Designing a minibinder against a DjlA N-terminal domain

A binder at this site had to cover exposed hydrocarbon while accommodating the charges around it. The target, a co-chaperone DjlA N-terminal domain-containing protein from Bacteroidota, presented a mostly helical surface of leucine, methionine and aromatic side chains, bordered by acidic and basic ones. Burying nonpolar surface generally favors association, whereas taking a charge out of water is costly unless it finds a partner.

Target sequence: MIKQEAGYSILMLLTNVDRKLNVAEDMVVRKWLEENFENKGDLDHCMQKISELNESDYPVYFQKQMEQFYRDSTAADRLRLLHFAMDLIKADGKITKEENLYFDILYNAWSGDNAE

Starting binder sequence: MSEEEEEEERRFRRARRRFRRIFEELVSELMRTVPNDEEFLRGLRKAMLRAMFAFFAALEEED

Folding the sequences together gives this model.
Amino acid sequence: MIKQEAGYSILMLLTNVDRKLNVAEDMVVRKWLEENFENKGDLDHCMQKISELNESDYPVYFQKQMEQFYRDSTAADRLRLLHFAMDLIKADGKITKEENLYFDILYNAWSGDNAE
Amino acid sequence: MSEEEEEEERRFRRARRRFRRIFEELVSELMRTVPNDEEFLRGLRKAMLRAMFAFFAALEEED
């Protein structure tokens, strides 16, 4: 499914901003996708595409993956993706109390719009 | 191009602008305040997440 590949790419770009692919993070992301979506697509191809990116390509490529995920996903899928992305960053142990509150405010605003 | 496709593209353009604005503002702050490369990269991850929230929120807004 295209959304699984886009989700993989979004999460890996988010966690590997230093352009170093981390095997442990890759395994965690793949496991989450398998648990939350029925098909995982060709994730090895996605990883190869990410490893080939120039630093200047990251923002545009990230935006393209978000657009693709939006087209193939439901609101629930997008909320699950955002929650998992928050969890990945929180596991780093460097999210402050203020930052966590900020993410909660954004999440609630987005969820409230979708609830209607 | 259909009317629905044109509206979707307009929403994507708005979302891309909002993502860029928020991301660039946060990165600019990181560049001023965070000298350590490791801390800068962690801040960059957070900036991407904040921009990601804004991107999806912008797509759900009415024109």

The binder was a 63-residue, two-helix protein, and each variant was built on the current lead, initially the starting design. All structures and outcomes here were computed, and none was measured at the bench.

1. Once R to D at position 11 and F to A at position 12 were introduced, the binder was predicted to bind more weakly. In the first helix, its F12 had rested against target E67, Y70 and R71, while R11 only grazed Y70. The variant could not be placed reliably on the target. Losing the aromatic ring was a plausible cause, but the accompanying charge reversal could also have mattered. The starting design remained the lead.

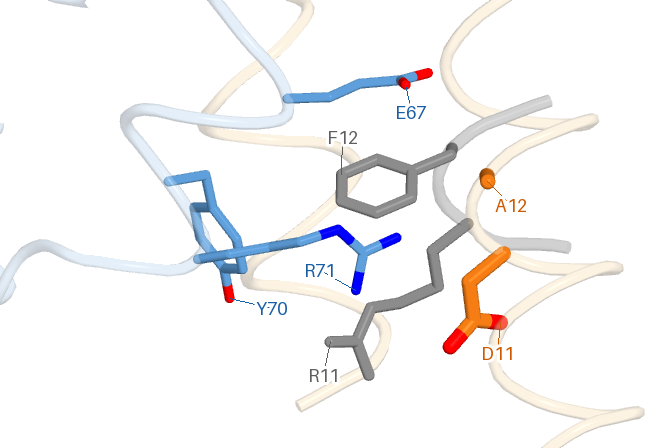
F to A at position 12 and R to D at position 11 near target E67, Y70 and R71, with old side chains gray, new ones orange and target residues blue. In every panel, a dashed line is a polar contact in that particular model; the text follows the consensus of the predictions, so the two can differ.

2. Per the model, L to I at position 49, F to R at position 55 and F to E at position 56 probably impaired recognition severely. These second-helix residues had covered much of the nonpolar surface: L49 met target M86, I89 and F103, F55 met M66 and E67, and F56 met M66, Y70, R78, L82 and W110. No dependable binding geometry emerged. Charges probably suited this surface poorly, although no change was isolated. All were discarded.

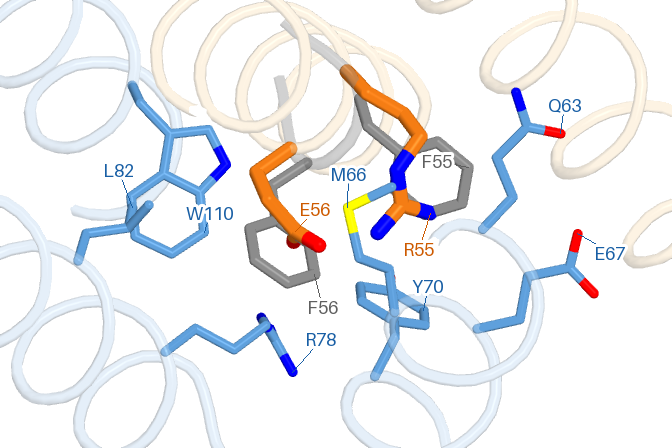
F to E at position 56 and F to R at position 55, overlaid on the earlier pose near target M66, E67, Y70 and W110.

3. The model suggested that E to N at position 60 left affinity about where it was. Near the end of the second helix, the binder's E60 had formed a salt bridge with target R78 and touched W110. Neutral asparagine kept only the W110 contact. The ion pair therefore seemed to contribute little, as is common where water competes for both charges. The lead kept E60.

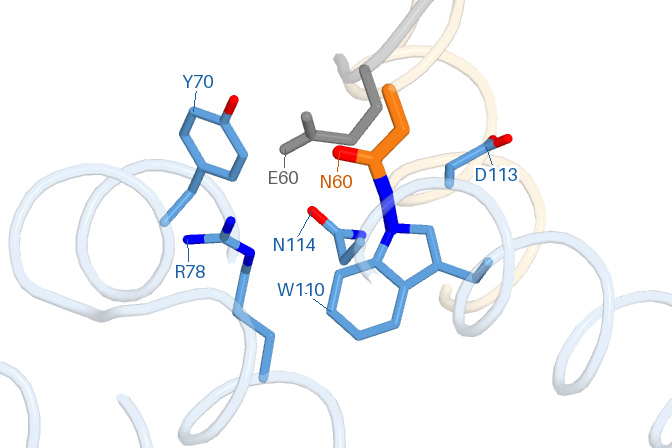
E to N at position 60 beside target R78 and W110.

4. Adding F to M at position 23 and E to Q at position 62 was expected to tighten binding. Neither position, in the first and second helix respectively, touched the target consistently before or after. The binder's F56 gained a contact with target L81, but the contacts offered no clear explanation. Both changes entered the lead.

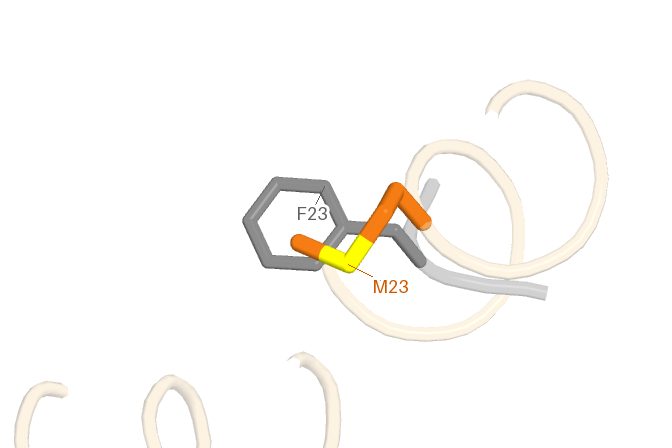
F to M at position 23, with no target residue close enough to be drawn.

5. Given L to M at position 49 and F to V at position 53, the binder was predicted to bind worse. Methionine preserved the leucine's contacts with target A85, M86, I89 and F103 and added L82. The binder's F53 had spanned target L82, L106, Y107 and W110, whereas valine reached only L106. That lost coverage may have outweighed anything methionine added, and the pair was rejected.

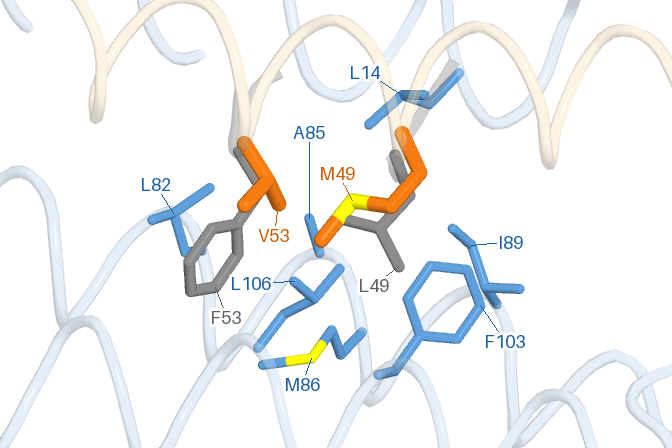
L to M at position 49 and F to V at position 53 among target L82, M86, I89, F103 and L106.

6. The predicted effect of R to I at position 50, judged against the current lead, was roughly neutral. Both side chains lay against target Y102 and F103 from the second helix. Arginine has a hydrocarbon stem beneath its charged tip, and isoleucine apparently supplied a comparable surface for these rings. The lead retained R50.

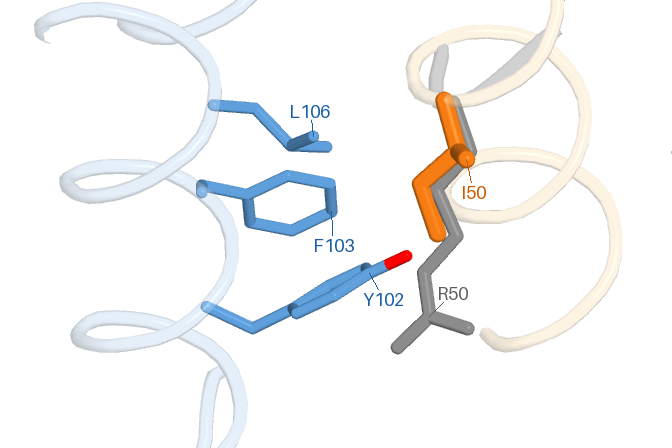
R to I at position 50 against target Y102 and F103.

7. With E to M at position 8 and L to Y at position 41, the binder became a tighter one in the model. Early in the first helix, position 8 exchanged a salt bridge with target R71 for packing against Y70. Early in the second, tyrosine met the same target loop residues as leucine, V17 and D18. Either the new nonpolar contact or the broader ring could have helped, and both were carried forward.

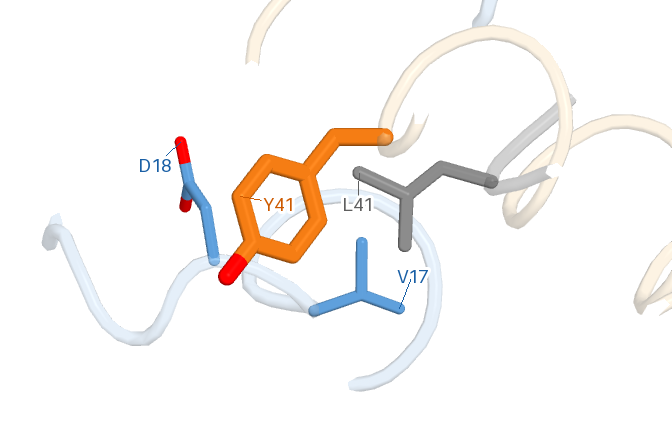
L to Y at position 41 beside target V17 and D18.

8. In the model, M to R at position 31, K to R at position 46 and M to F at position 48 probably enhanced recognition. Position 31 stayed clear of the target. In the current lead, K46 had only brushed target I89 and E99, whereas arginine formed a salt bridge with E99 and a hydrogen bond to the K94 backbone. Its branched tip can donate hydrogen bonds in several directions, which may have suited this polar edge. At position 48, phenylalanine kept target V17 and F62 and traded L14 for Y58. The changes joined the lead together, their individual contributions unresolved.

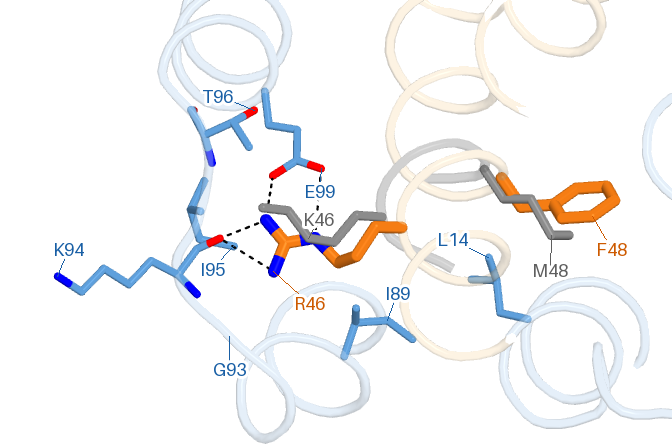
K to R at position 46 and M to F at position 48, with target L14, I89, K94 and E99.

9. The calculations suggested that R to I at position 16 and L to V at position 49 left affinity far lower than before. In the first helix, isoleucine still touched target Q63 but could not reproduce arginine's salt bridge with E67. Valine met target A85 and M86, where the longer leucine had reached L14, A85 and I89. The binder also shifted on the target, making the loss hard to assign to either change. Neither was kept.

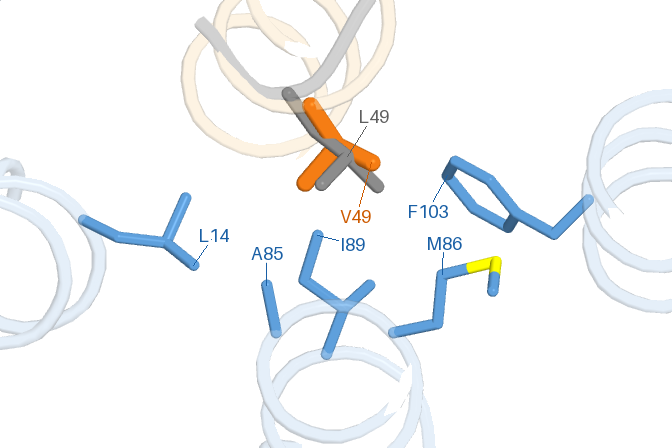
L to V at position 49 near target L14, A85, M86 and I89, with the old binder overlaid on the new pose.

10. Adding L to M at position 59 was expected to make little difference to binding. Both residues packed against target Y70 from the end of the second helix, suggesting that either medium-sized nonpolar side chain could cover this ring. The lead stayed as it was.

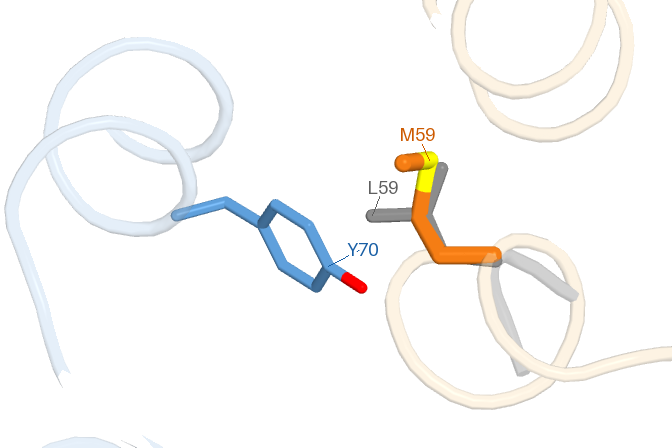
L to M at position 59 against target Y70.

11. Given R to K at position 16, the binder was predicted to bind much as before. Lysine reproduced both the packing against target Q63 and the salt bridge with E67. A long, positively charged side chain thus appeared sufficient, whichever group carried the charge. R16 stayed in the lead.

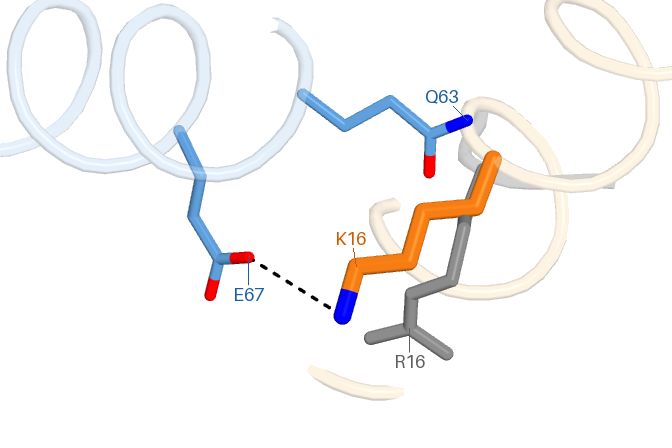
R to K at position 16 beside target Q63 and E67.

12. The computed effect of F to L at position 12 and F to Y at position 53 was a reduction in binding. Leucine retained target E67 but lost Y70 and R71. The binder's F53 had lain among target L82, M86, E99 and Y102, while tyrosine instead met A109 and W110. Its hydroxyl may have been awkward to bury, though lost packing at position 12 was an equally plausible cause. Both phenylalanines were retained.

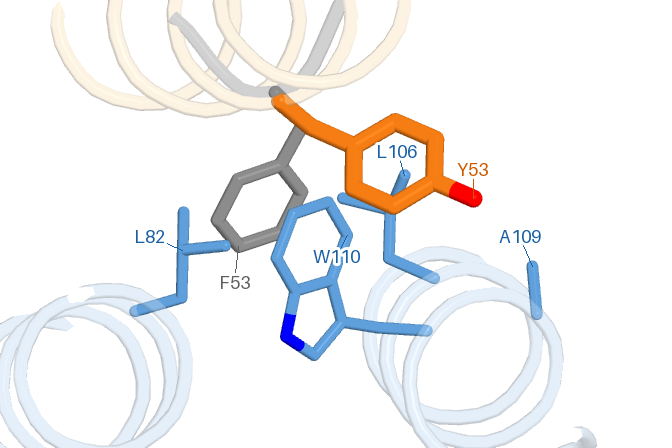
F to Y at position 53 near target L82, L106, A109 and W110, with the old binder overlaid on the new pose.

13. Once R to E at position 42, R to N at position 45 and F to M at position 56 were introduced, predicted binding became much weaker. Position 42 had no lasting target contact either way. The binder's R45 had packed against target V17 and I89, which the shorter asparagine scarcely reached. Methionine at position 56 kept target M66, L106 and W110 but lost Y70 and L82. Thinner packing at both places probably contributed, and the variant was dropped.

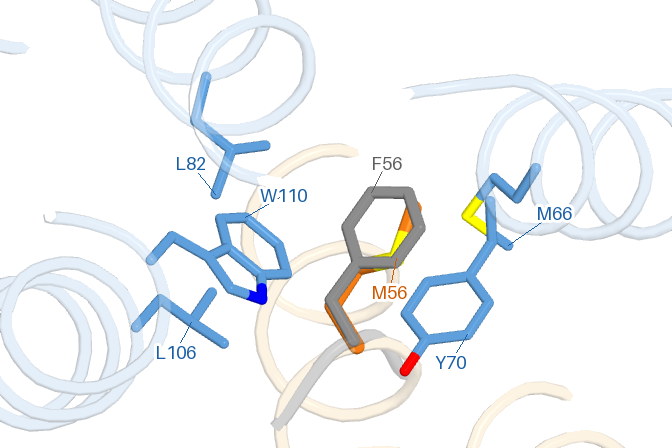
F to M at position 56 among target M66, Y70, L82, L106 and W110.

14. Per the model, E to V at position 9 and F to N at position 12 probably impaired recognition greatly. Position 9 made no regular target contact in either form. Asparagine at position 12 kept target E67 but lost Y70 and R71, and the binder's M8 also lost Y70. Every replacement of F12 had now accompanied a setback, suggesting that its ring mattered, although it was never changed alone. The lead was unchanged.

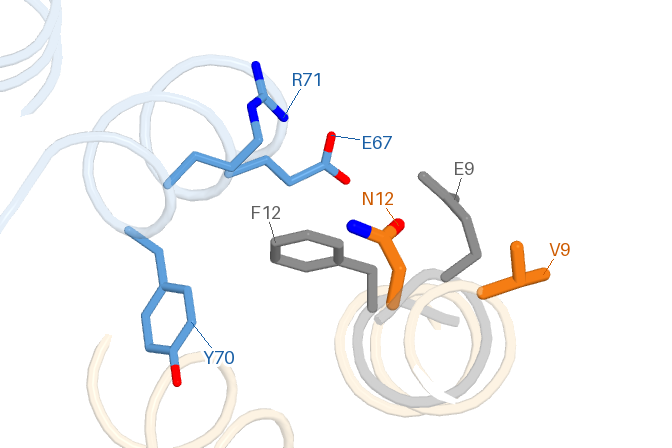
F to N at position 12 and E to V at position 9 near target E67, Y70 and R71.

15. The model suggested that A in place of R at position 16 left affinity lower than before. Alanine still touched target Q63, but the salt bridge with E67 disappeared. Since lysine had been tolerated, and the isoleucine variant had also lost this bridge and fared poorly, a positive charge within reach of E67 seemed valuable. The lead kept its arginine.

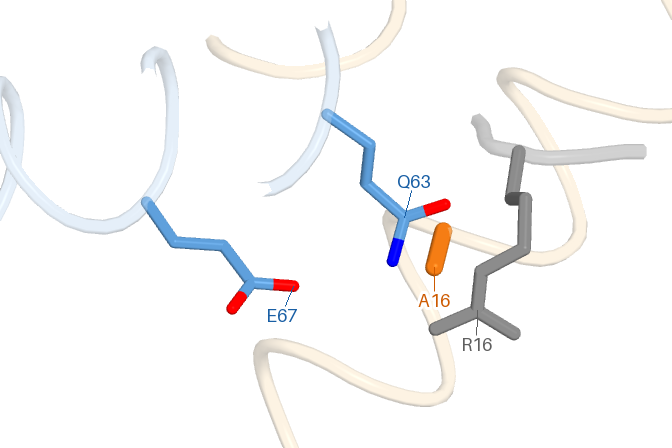
R to A at position 16 beside target Q63 and E67.

16. Adding F to Q at position 55 was expected to weaken binding greatly. Phenylalanine had packed against target M66 and E67. Glutamine kept M66 and formed a hydrogen bond with Q63, which apparently could not repay the loss of a broad nonpolar ring. This single change fitted the poor result of the variant carrying arginine here, and it was rejected.

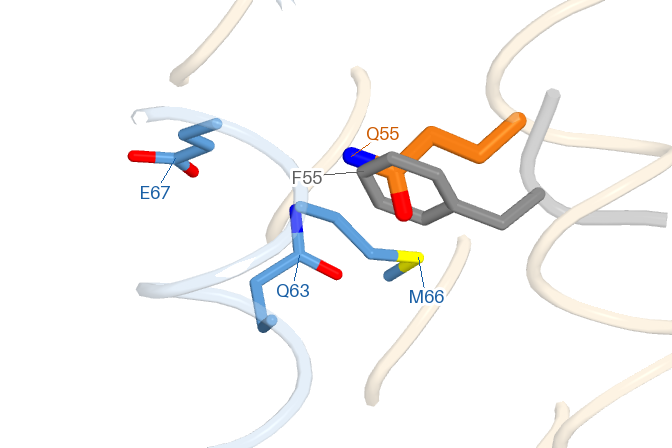
F to Q at position 55 near target Q63, M66 and E67.

17. Given A to L at position 15, the binder was predicted to bind better. Alanine had made no persistent target contact, whereas leucine reached from the first helix to target A109 and W110. The binder also shifted: its R11 formed a hydrogen bond to the target's W110 backbone and its R16 gained V60 and K64, while its M8, R11 and F12 all lost target Y70. The gain probably reflected both added nonpolar coverage and this rearrangement. The variant became the lead.

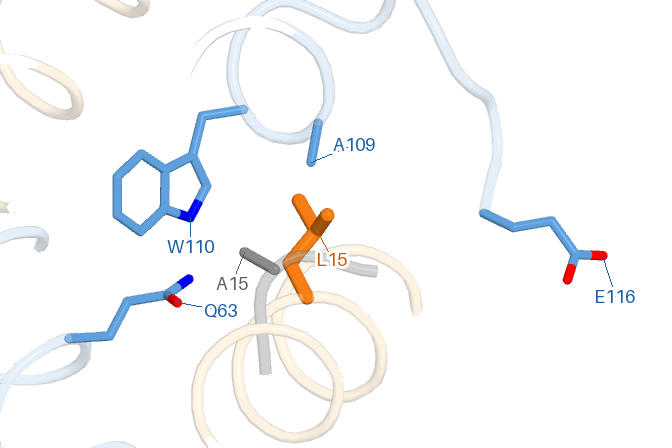
A to L at position 15 near target A109 and W110.

Variant 17 was the best design overall, with a confidently modelled interface and far better predicted binding than the start. It carried M8, L15, M23, R31, Y41, R46, F48 and Q62.

Final binder sequence: MSEEEEEMERRFRRLRRRFRRIMEELVSELRRTVPNDEEFYRGLRRAFLRAMFAFFAALEEQD

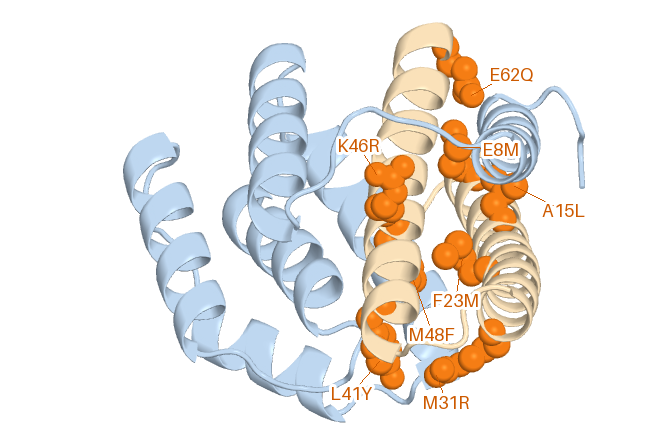
The final complex, with the target pale blue, the binder pale orange and side chains differing from the start shown as orange spheres.

The predictions favored a binder that covered the target's nonpolar surface with large hydrophobic side chains. Single changes supported phenylalanine at binder position 55, over target M66, and leucine at position 15, against target A109 and W110. Combined changes suggested keeping phenylalanine at positions 12, 53 and 56 and leucine at position 49. The binder's F19 and M52 were also well embedded in the final interface, though never varied.

Around this core, the predictions favored arginine or lysine at binder position 16, facing target E67. With less certainty, they favored arginine at positions 45 and 46, which finally paired with target D18 and with D92 and E99 respectively, along with tyrosine at position 41 and phenylalanine at position 48 near target V17. Binder positions 50, 59 and 60 tolerated the replacements tried. The changes to avoid, according to the model, were those that removed the positive charge at position 16, shrank the central hydrophobic side chains or replaced interface phenylalanines with polar or charged residues, even when a new hydrogen bond was on offer.